# Shaping a minibinder against bacterial cytochrome c

## The starting design and how it sits

The starting design is a 70-residue minibinder with three helices and a short strand, set against a bacterial cytochrome c.

Target sequence: MRTILVICALLAGCADAPDPPPFAAVADSRQLMLSVIEPAAEVYWDAVGTVMDLEGTYEIEPRTAEEWETVVNAAYVIAESGNLLLMEERAQGRPHWTAMSRSMIDMGRRAIEAAERRDPRAVFEVGGDVYLVCTGCHAVYATETLRPNYDIGPDTAREAAPPREPAAGPGPEHP

Starting binder: MLFEGRRRQIQIKPDATDLEGLREWLGAYREMLAKLDALGINDPELRRWLEEKIEFVEERIRVVEEERAR

Co-folded model of the target and the binder:
């Protein structure tokens, strides 16, 4: 009886952990930004705003349930894009890339919550935090993440100069 | 680019007169600039844009305050 129990325990310990399924990266990081992340972020940012003129201040916000659903869906794309950035073909074991991608997920969760509440002020504030995560990553990985045609298209920002040094360690906080 | 959508959210026209709103947005731009420093983000173009927005809003506040003091 003791010999059989030892053999069973050894066999169980050796064979219990299957490898995770492989992922197939379709886009490189720049194409992922162009085709997936930027379109979703633009929908989220365009949903709310403020205009101040001579006559006063007025707010831009979604007006229908369908318009709010569009904002919620964009927020889910933002959140899941953090997981897309974490795929090994993109992250390449880089700790800062991983930290920024996890920050994107955390901001995406907050973006979903704000949109589900249908709170235009909250959507605006979270949109700002999403933007800062975007710029934090771009400041380190500009050539990998920005469009190659900076300064050509009307909506294309100039590619940021490569940072002189990466940020020291993780940022102060992730939401 | 990503920067363009965020820029379009806030449209402060040259004739804006809402001091409370102007002060609110001045604070928001200053906070964003401070966050760039705290996060170690080296983006000279974004920094310049924020500095230009701050300067514009500061001047707009001064003009409105002077007009109301008359």
């Amino acid at each position: 009886m003791r010999t059989i129990l030892v053999i069973c325990a050894l066999l169980a310990g050796c064979a219990d952990a299957p490898d995770p399924p492989p992922f197939a990266a379709v886009a490189d990081s720049r194409q992922l930004m162009l085709s997936v992340i930027e379109p979703a972020a633009e929908v989220y940012w365009d949903a709310v705003g403020t205009v101040m003129d001579l006559e006063g201040t007025y707010e831009i916000e979604p007006r229908t349930a369908e318009e709010w659903e569009t904002v919620v869906n964009a927020a889910y794309v933002i959140a899941e894009s953090g997981n897309l950035l974490l795929m090994e073909e993109r992250a390449q074991g880089r700790p800062h890339w991983t930290a920024m991608s996890r920050s994107m997920i955390d901001m995406g969760r907050r973006a979903i919550e704000a949109a589900e509440r249908r709170d235009p002020r909250a959507v605006f504030e979270v949109g700002g935090d999403v933007y800062l995560v975007c710029t934090g990553c771009h400041a380190v990985y500009a050539t990998e993440t920005l469009r190659p045609n900076y300064d050509i298209g009307p909506d294309t920002a100039r590619e940021a100069a490569p940072p002189r040094e990466p940020a020291a360690g993780p940022g102060p906080e992730h939401p | 680019m990503l920067f363009e959508g965020r820029r379009r959210q806030i449209q402060i026209k040259p004739d804006a007169t809402d001091l409370e709103g102007l002060r609110e947005w001045l604070g928001a731009y200053r906070e964003m600039l401070a966050k760039l420093d705290a996060l170690g983000i080296n983006d000279p173009e974004l920094r310049r844009w924020l500095e230009e927005k701050i300067e514009f809003v500061e001047e707009r506040i001064r003009v409105v305050e002077e007009e109301r003091a008359r």

Every structure and every effect on binding described here comes from a computer prediction, and none is measured.

The binder's N-terminus and first helix lie against target helices that carry the acidic Glu38, Glu42 and Asp46 and the aromatic Trp45, Phe124 and Tyr131. Its strand pairs with a target strand through backbone hydrogen bonds to Thr50 and Met52, and the following loop reaches target Leu54 and Thr57. Its second helix touches target Met52, Phe124 and Leu132.

Each design is made from, and compared with, the best one so far, called the template.

## The loop after the strand and the wider rim

Design 1. Binder Asp15 rests against target Leu54 and hydrogen-bonds to its backbone. What does D15W do?

Result: Computed binding goes down sharply, and the binder cannot be placed reliably. A bulky indole probably cannot reproduce the backbone hydrogen bond made by the short carboxylate. The template keeps Asp15.

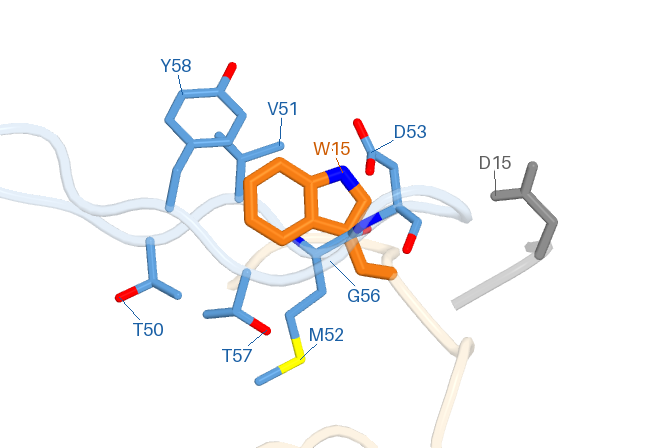
D15W overlaid on the template's pose, with the old side chain gray, the new one orange and target residues, including Met52, Asp53 and Thr57, blue. Only one of the repeated predictions is pictured each time, with dashes for its possible hydrogen bonds; some don't hold up in repeat predictions, and the text doesn't count them.

Design 2. Binder Leu2 nestles among target Glu38, Trp45, Cys134 and His138, while binder Ala16 touches target Met52. How do L2M and A16Y fare together?

Result: The pair is predicted to bind worse and is dropped. The pose is too uncertain to show new contacts. Tyrosine may crowd the loop, or flexible methionine may fit less snugly than leucine, but the two effects cannot be separated.

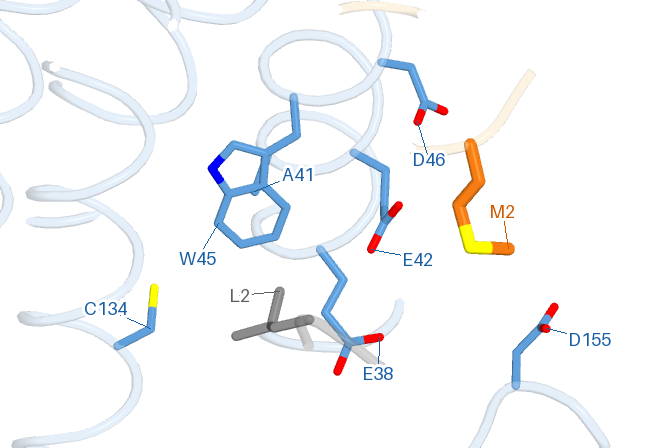
L2M overlaid on the template's pose, near target Glu38, Trp45 and Cys134.

Design 3. Leu36, in the binder's second helix, has no lasting contact with the target. Does L36F make a difference?

Result: Computed binding stays about level, so the template is unchanged. The phenylalanine finds no consistent partner either, which may be why it matters little. The pose shifts, and binder Leu2 picks up target Leu146.

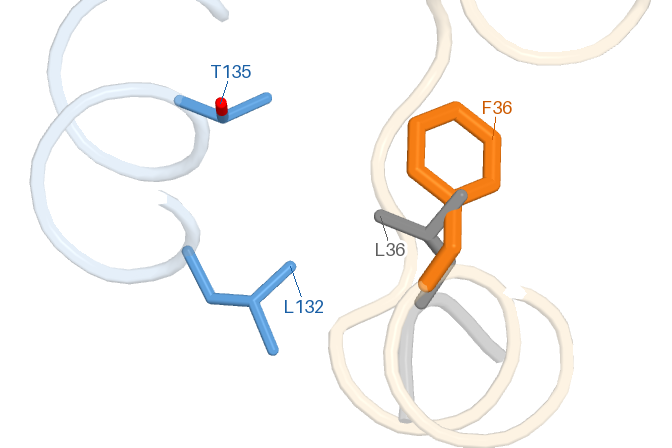
L36F with target Leu132 and Thr135.

Design 4. The methyl group of binder Ala16 lies against target Met52. What happens with A16K alone?

Result: This design comes out far behind in the prediction, with no dependable pose. The position probably has too little room for a long, charged side chain. Alanine stays.

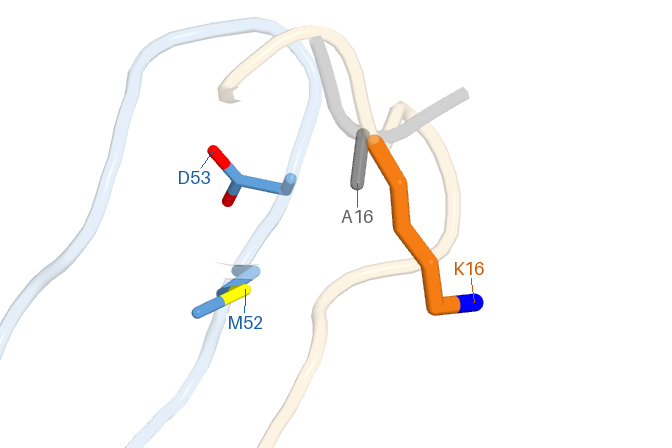
A16K overlaid on the template's pose, beside target Met52 and Asp53.

Design 5. Binder Gln11 pairs its backbone with target Thr50 and Met52 and leans on Val51. What if Q11N is combined with A16R, at the alanine touching target Met52?

Result: The combination is computed to be unfavorable and is set aside. Its placement is uncertain. A third larger residue at binder position 16 fits the idea of limited room, although the shorter asparagine could also contribute.

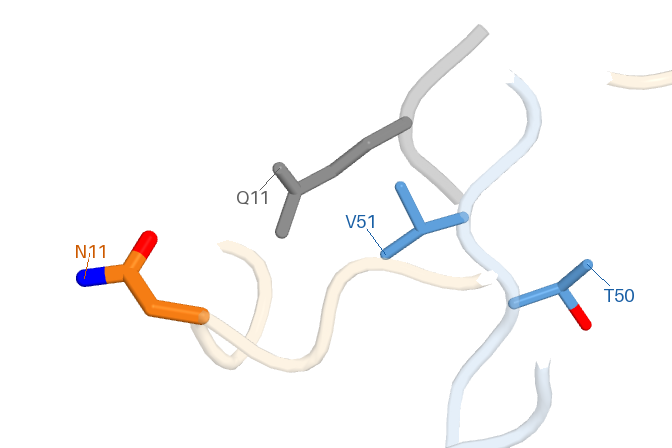
Q11N overlaid on the template's pose, beside target Thr50 and Val51.

Design 6. Asp18, in the same binder loop, hydrogen-bonds to target Thr57. How does D18E compare?

Result: The modelled interaction gets much weaker, and no clear pose emerges. Glutamate keeps the charge but adds a methylene group, suggesting that the reach of the side chain matters here. The template retains aspartate.

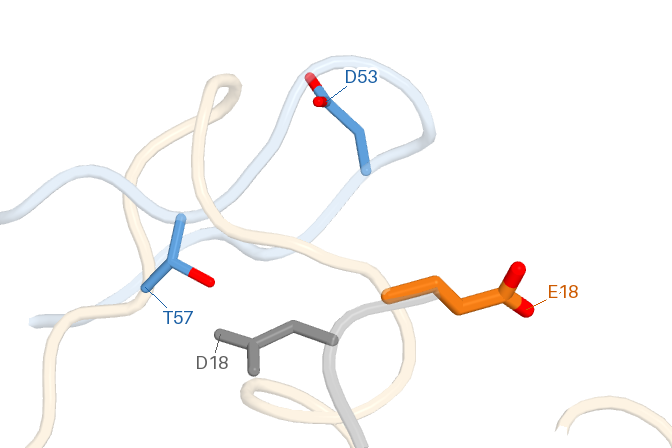
D18E overlaid on the template's pose, with target Asp53 and Thr57.

## The target's aromatic patch

Design 7. Ile10, on the binder's strand, sits against target Phe124. What is the effect of I10L?

Result: Computed binding goes down, so isoleucine stays. There is no trustworthy pose to inspect. Isoleucine branches next to the backbone and generally suits strands, so moving the branch may disturb the strand or its fit against the ring.

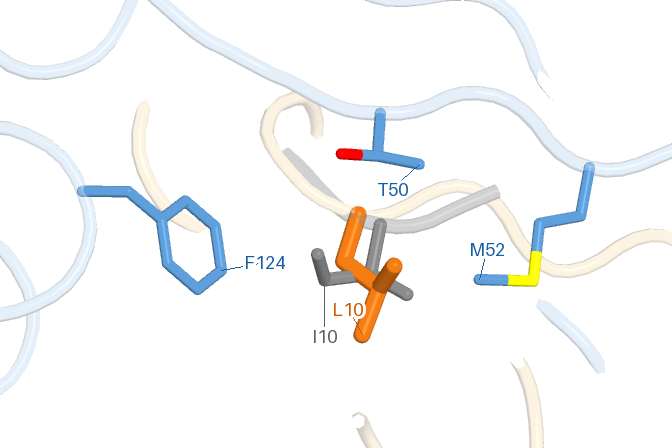
I10L with target Thr50, Met52 and Phe124.

Design 8. Binder Phe3 touches target Tyr131, and Trp25 in the binder's second helix touches target Met52 and Phe124. What follows from F3W with W25N?

Result: The design comes out behind in the prediction, and neither edit is kept. Its position on the target is unresolved. Tryptophan may be too large at position 3, or asparagine, a poor helix former, may unsettle the second helix.

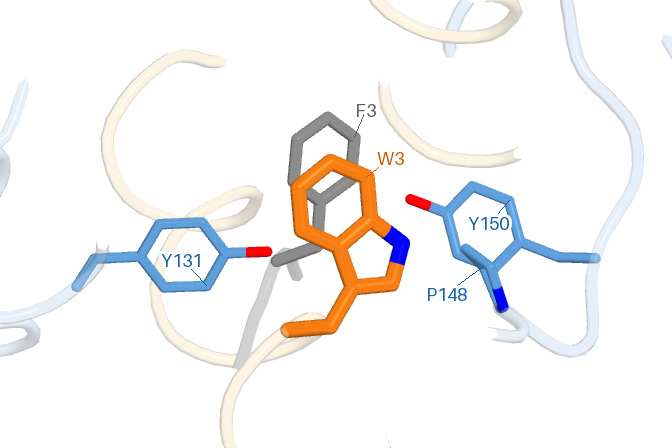
F3W with target Tyr131, Pro148 and Tyr150.

Design 9. Arg6, in the binder's first helix, lies against target Phe124 and Tyr131 and hydrogen-bonds to the backbone of Phe124. What does R6Y do?

Result: This design is predicted to bind far better and becomes the template. The tyrosine contacts target Trp45, Gly127, Gly128 and Tyr131. Glycines have no side chains, so they probably leave a shallow hollow between the target's aromatics that suits a flat ring better than a charged chain.

The pose also shifts. Binder Phe3 meets target Trp45, binder Ile12 meets target Met52, and the backbone of binder Glu4 bonds to target Glu42. Binder Gln9 loses its hydrogen bond to the backbone of target Val48.

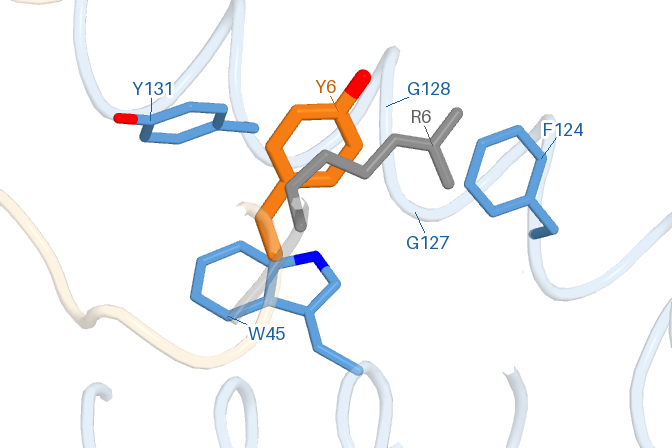
R6Y among target Trp45, Phe124, Gly127, Gly128 and Tyr131.

## The end of the strand and the N-terminus

Design 10. Binder Lys13 shares a backbone hydrogen bond with target Met52 and touches both it and Asp53. Phe56, in the binder's third helix, has no regular target contact. How do K13Y and F56V fare?

Result: The modelled interaction gets weaker, and the template stands. The tyrosine keeps the backbone bond, touches target Val51 and Asp53, and hydrogen-bonds to the backbone of target Pro162, Pro163 and Arg164. Binder Ile12 loses target Met52. Contacts with that probably flexible target tail may be worth little, or valine may support the binder's fold less well.

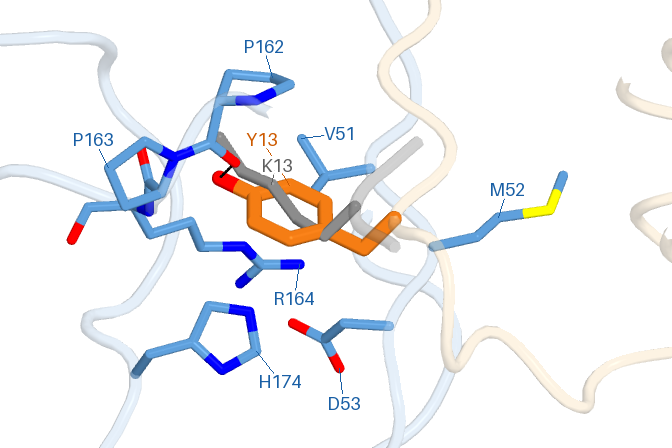
K13Y with target Val51, Met52, Asp53 and Pro162 to Arg164.

Design 11. Binder Phe3, just before the first helix, now rests on target Trp45. What happens with F3P?

Result: Computed binding goes up, making this the new template. Proline touches target Glu38, Glu42 and Trp45. As the pose adjusts, binder Leu2 gains contact with target Thr135 and a backbone hydrogen bond with Thr145, while binder Glu4 forms a salt bridge with target Arg147. Proline restricts the backbone and suits helix starts, so it may hold this segment in a useful shape.

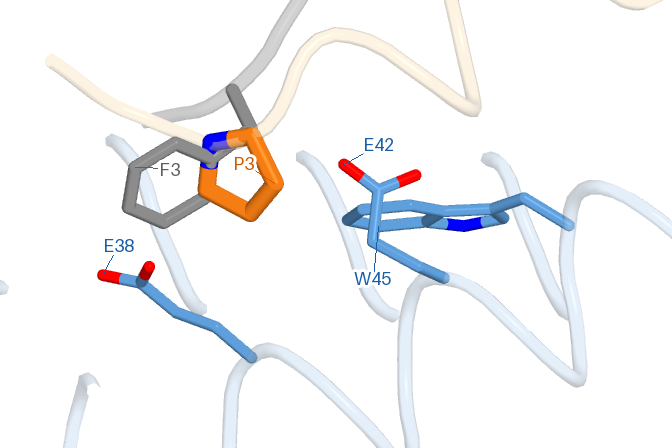
F3P beside target Glu38, Glu42 and Trp45.

Design 12. Binder Glu4 pairs with target Arg147 and bonds through its backbone to target Glu42. Binder Asp18 touches target Met52 and bonds to Thr57. What do E4G and D18H do together?

Result: The pair is computed to be strongly unfavorable and is not kept. In a shifted pose, glycine retains the backbone bond but loses the salt bridge, and histidine trades the aspartate's contacts for target Gly56. Binder Leu2 loses its bond to target Thr145, and binder Met32 leaves target Tyr131. Design 6 makes the loss of aspartate a plausible cause, but glycine may also loosen the first helix.

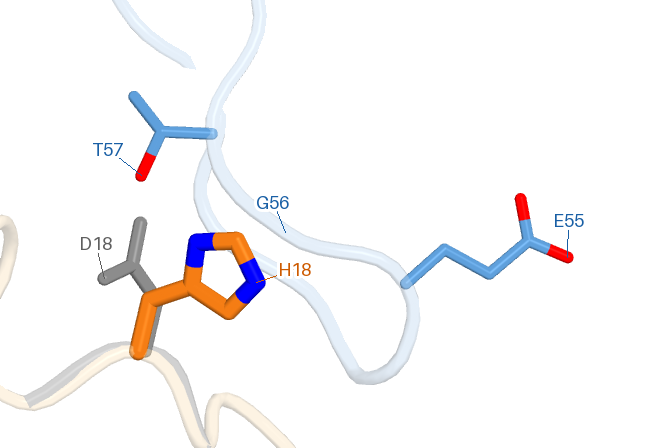
D18H near target Glu55, Gly56 and Thr57, with the template overlaid on the new pose.

Design 13. Binder Met1 lies along target Leu146 and Arg147. How does M1Q compare?

Result: It is predicted to bind worse, so methionine stays. Glutamine hydrogen-bonds to target Asn149 instead. Target Arg147 loses its salt bridge with binder Glu4, along with its closeness to the like-charged binder Arg7. The new polar contact apparently does not repay the lost packing and charge pairing.

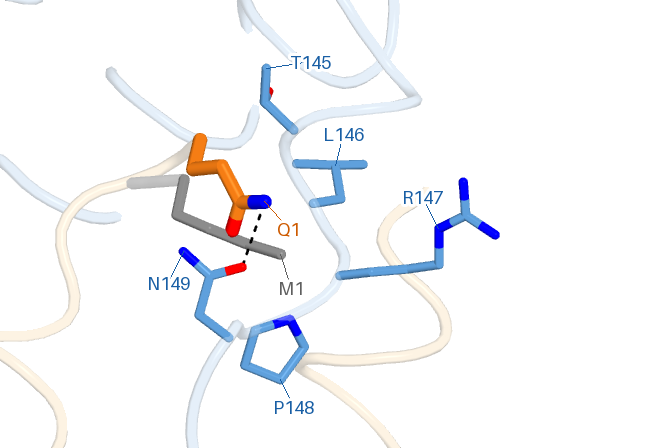
M1Q with target Leu146, Arg147 and Asn149.

## The binder's helices

Design 14. Binder Tyr6 contacts target Trp45, Gly128 and Tyr131, while binder Trp25 now lies against target Thr50 and Phe124. What comes of Y6F with W25A?

Result: The design comes out ahead in the prediction, and both edits enter the template. Phenylalanine keeps the same partners, suggesting that the hydroxyl is dispensable. The new alanine only grazes target Met52, while binder Ala28 gains contact with target Phe124. Binder Arg8 loses its salt bridge to target Glu42, and binder Asp18 no longer touches target Met52. Removing the indole may let the second helix settle closer, but neither edit can be credited alone.

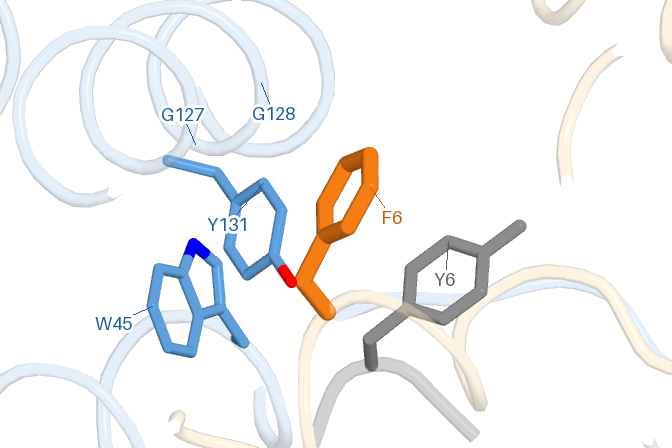
Y6F among target Trp45, Gly127, Gly128 and Tyr131.

Design 15. Glu51, in the binder's third helix, makes no persistent target contact. What is the effect of E51S?

Result: The modelled interaction is essentially unchanged, and the edit is not carried forward. The pose shifts, but serine finds no stable partner either, as expected for a position outside the interface.

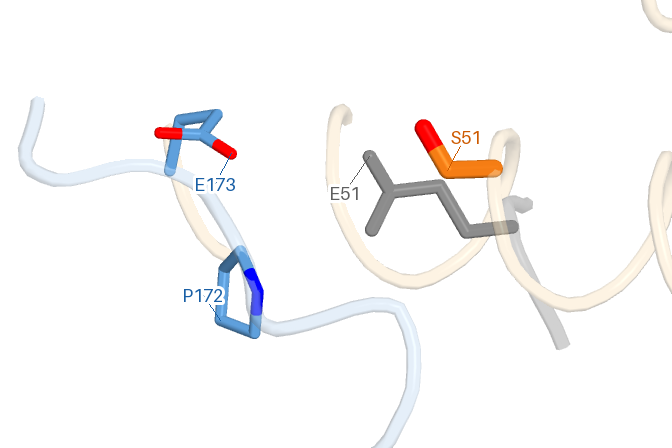
E51S with target Pro172 and Glu173.

## The whole interface

Design 14 is the best overall. It carries F3P, R6F and W25A relative to the start, is predicted to bind far better than the start, and has a confidently modelled interface.

Final binder: MLPEGFRRQIQIKPDATDLEGLREALGAYREMLAKLDALGINDPELRRWLEEKIEFVEERIRVVEEERAR

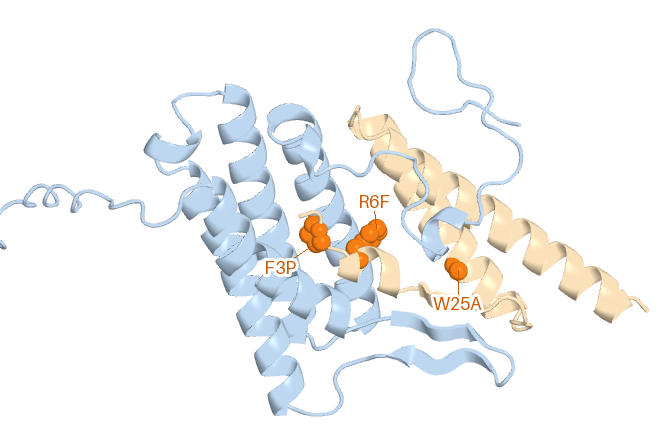
The final complex, with the target pale blue, the binder pale orange and side chains that differ from the start as orange spheres.

## What this target wants

The predictions favor an aromatic ring at binder position 6, lying over target Gly128 between Trp45 and Tyr131. Ahead of it, they favor methionine over glutamine at position 1 and proline at 3, with binder Glu4 available to pair with target Arg147.

Along target Thr50 to Thr57, the favored designs keep backbone pairing through binder positions 9, 11 and 13. They have isoleucine at 10, a small alanine at 16, and short, hydrogen-bonding aspartates at 15 and 18. In the second helix, alanine at 25 is favored together with phenylalanine at 6, while binder Ala28 and Met32 cover target Phe124, Tyr131 and Leu132.

The predictions argue most strongly against longer or bulkier side chains at binder positions 15, 16 and 18. Even conservative edits such as D18E and I10L lower computed binding, and added hydrogen bonds at the rim do not ensure a predicted gain.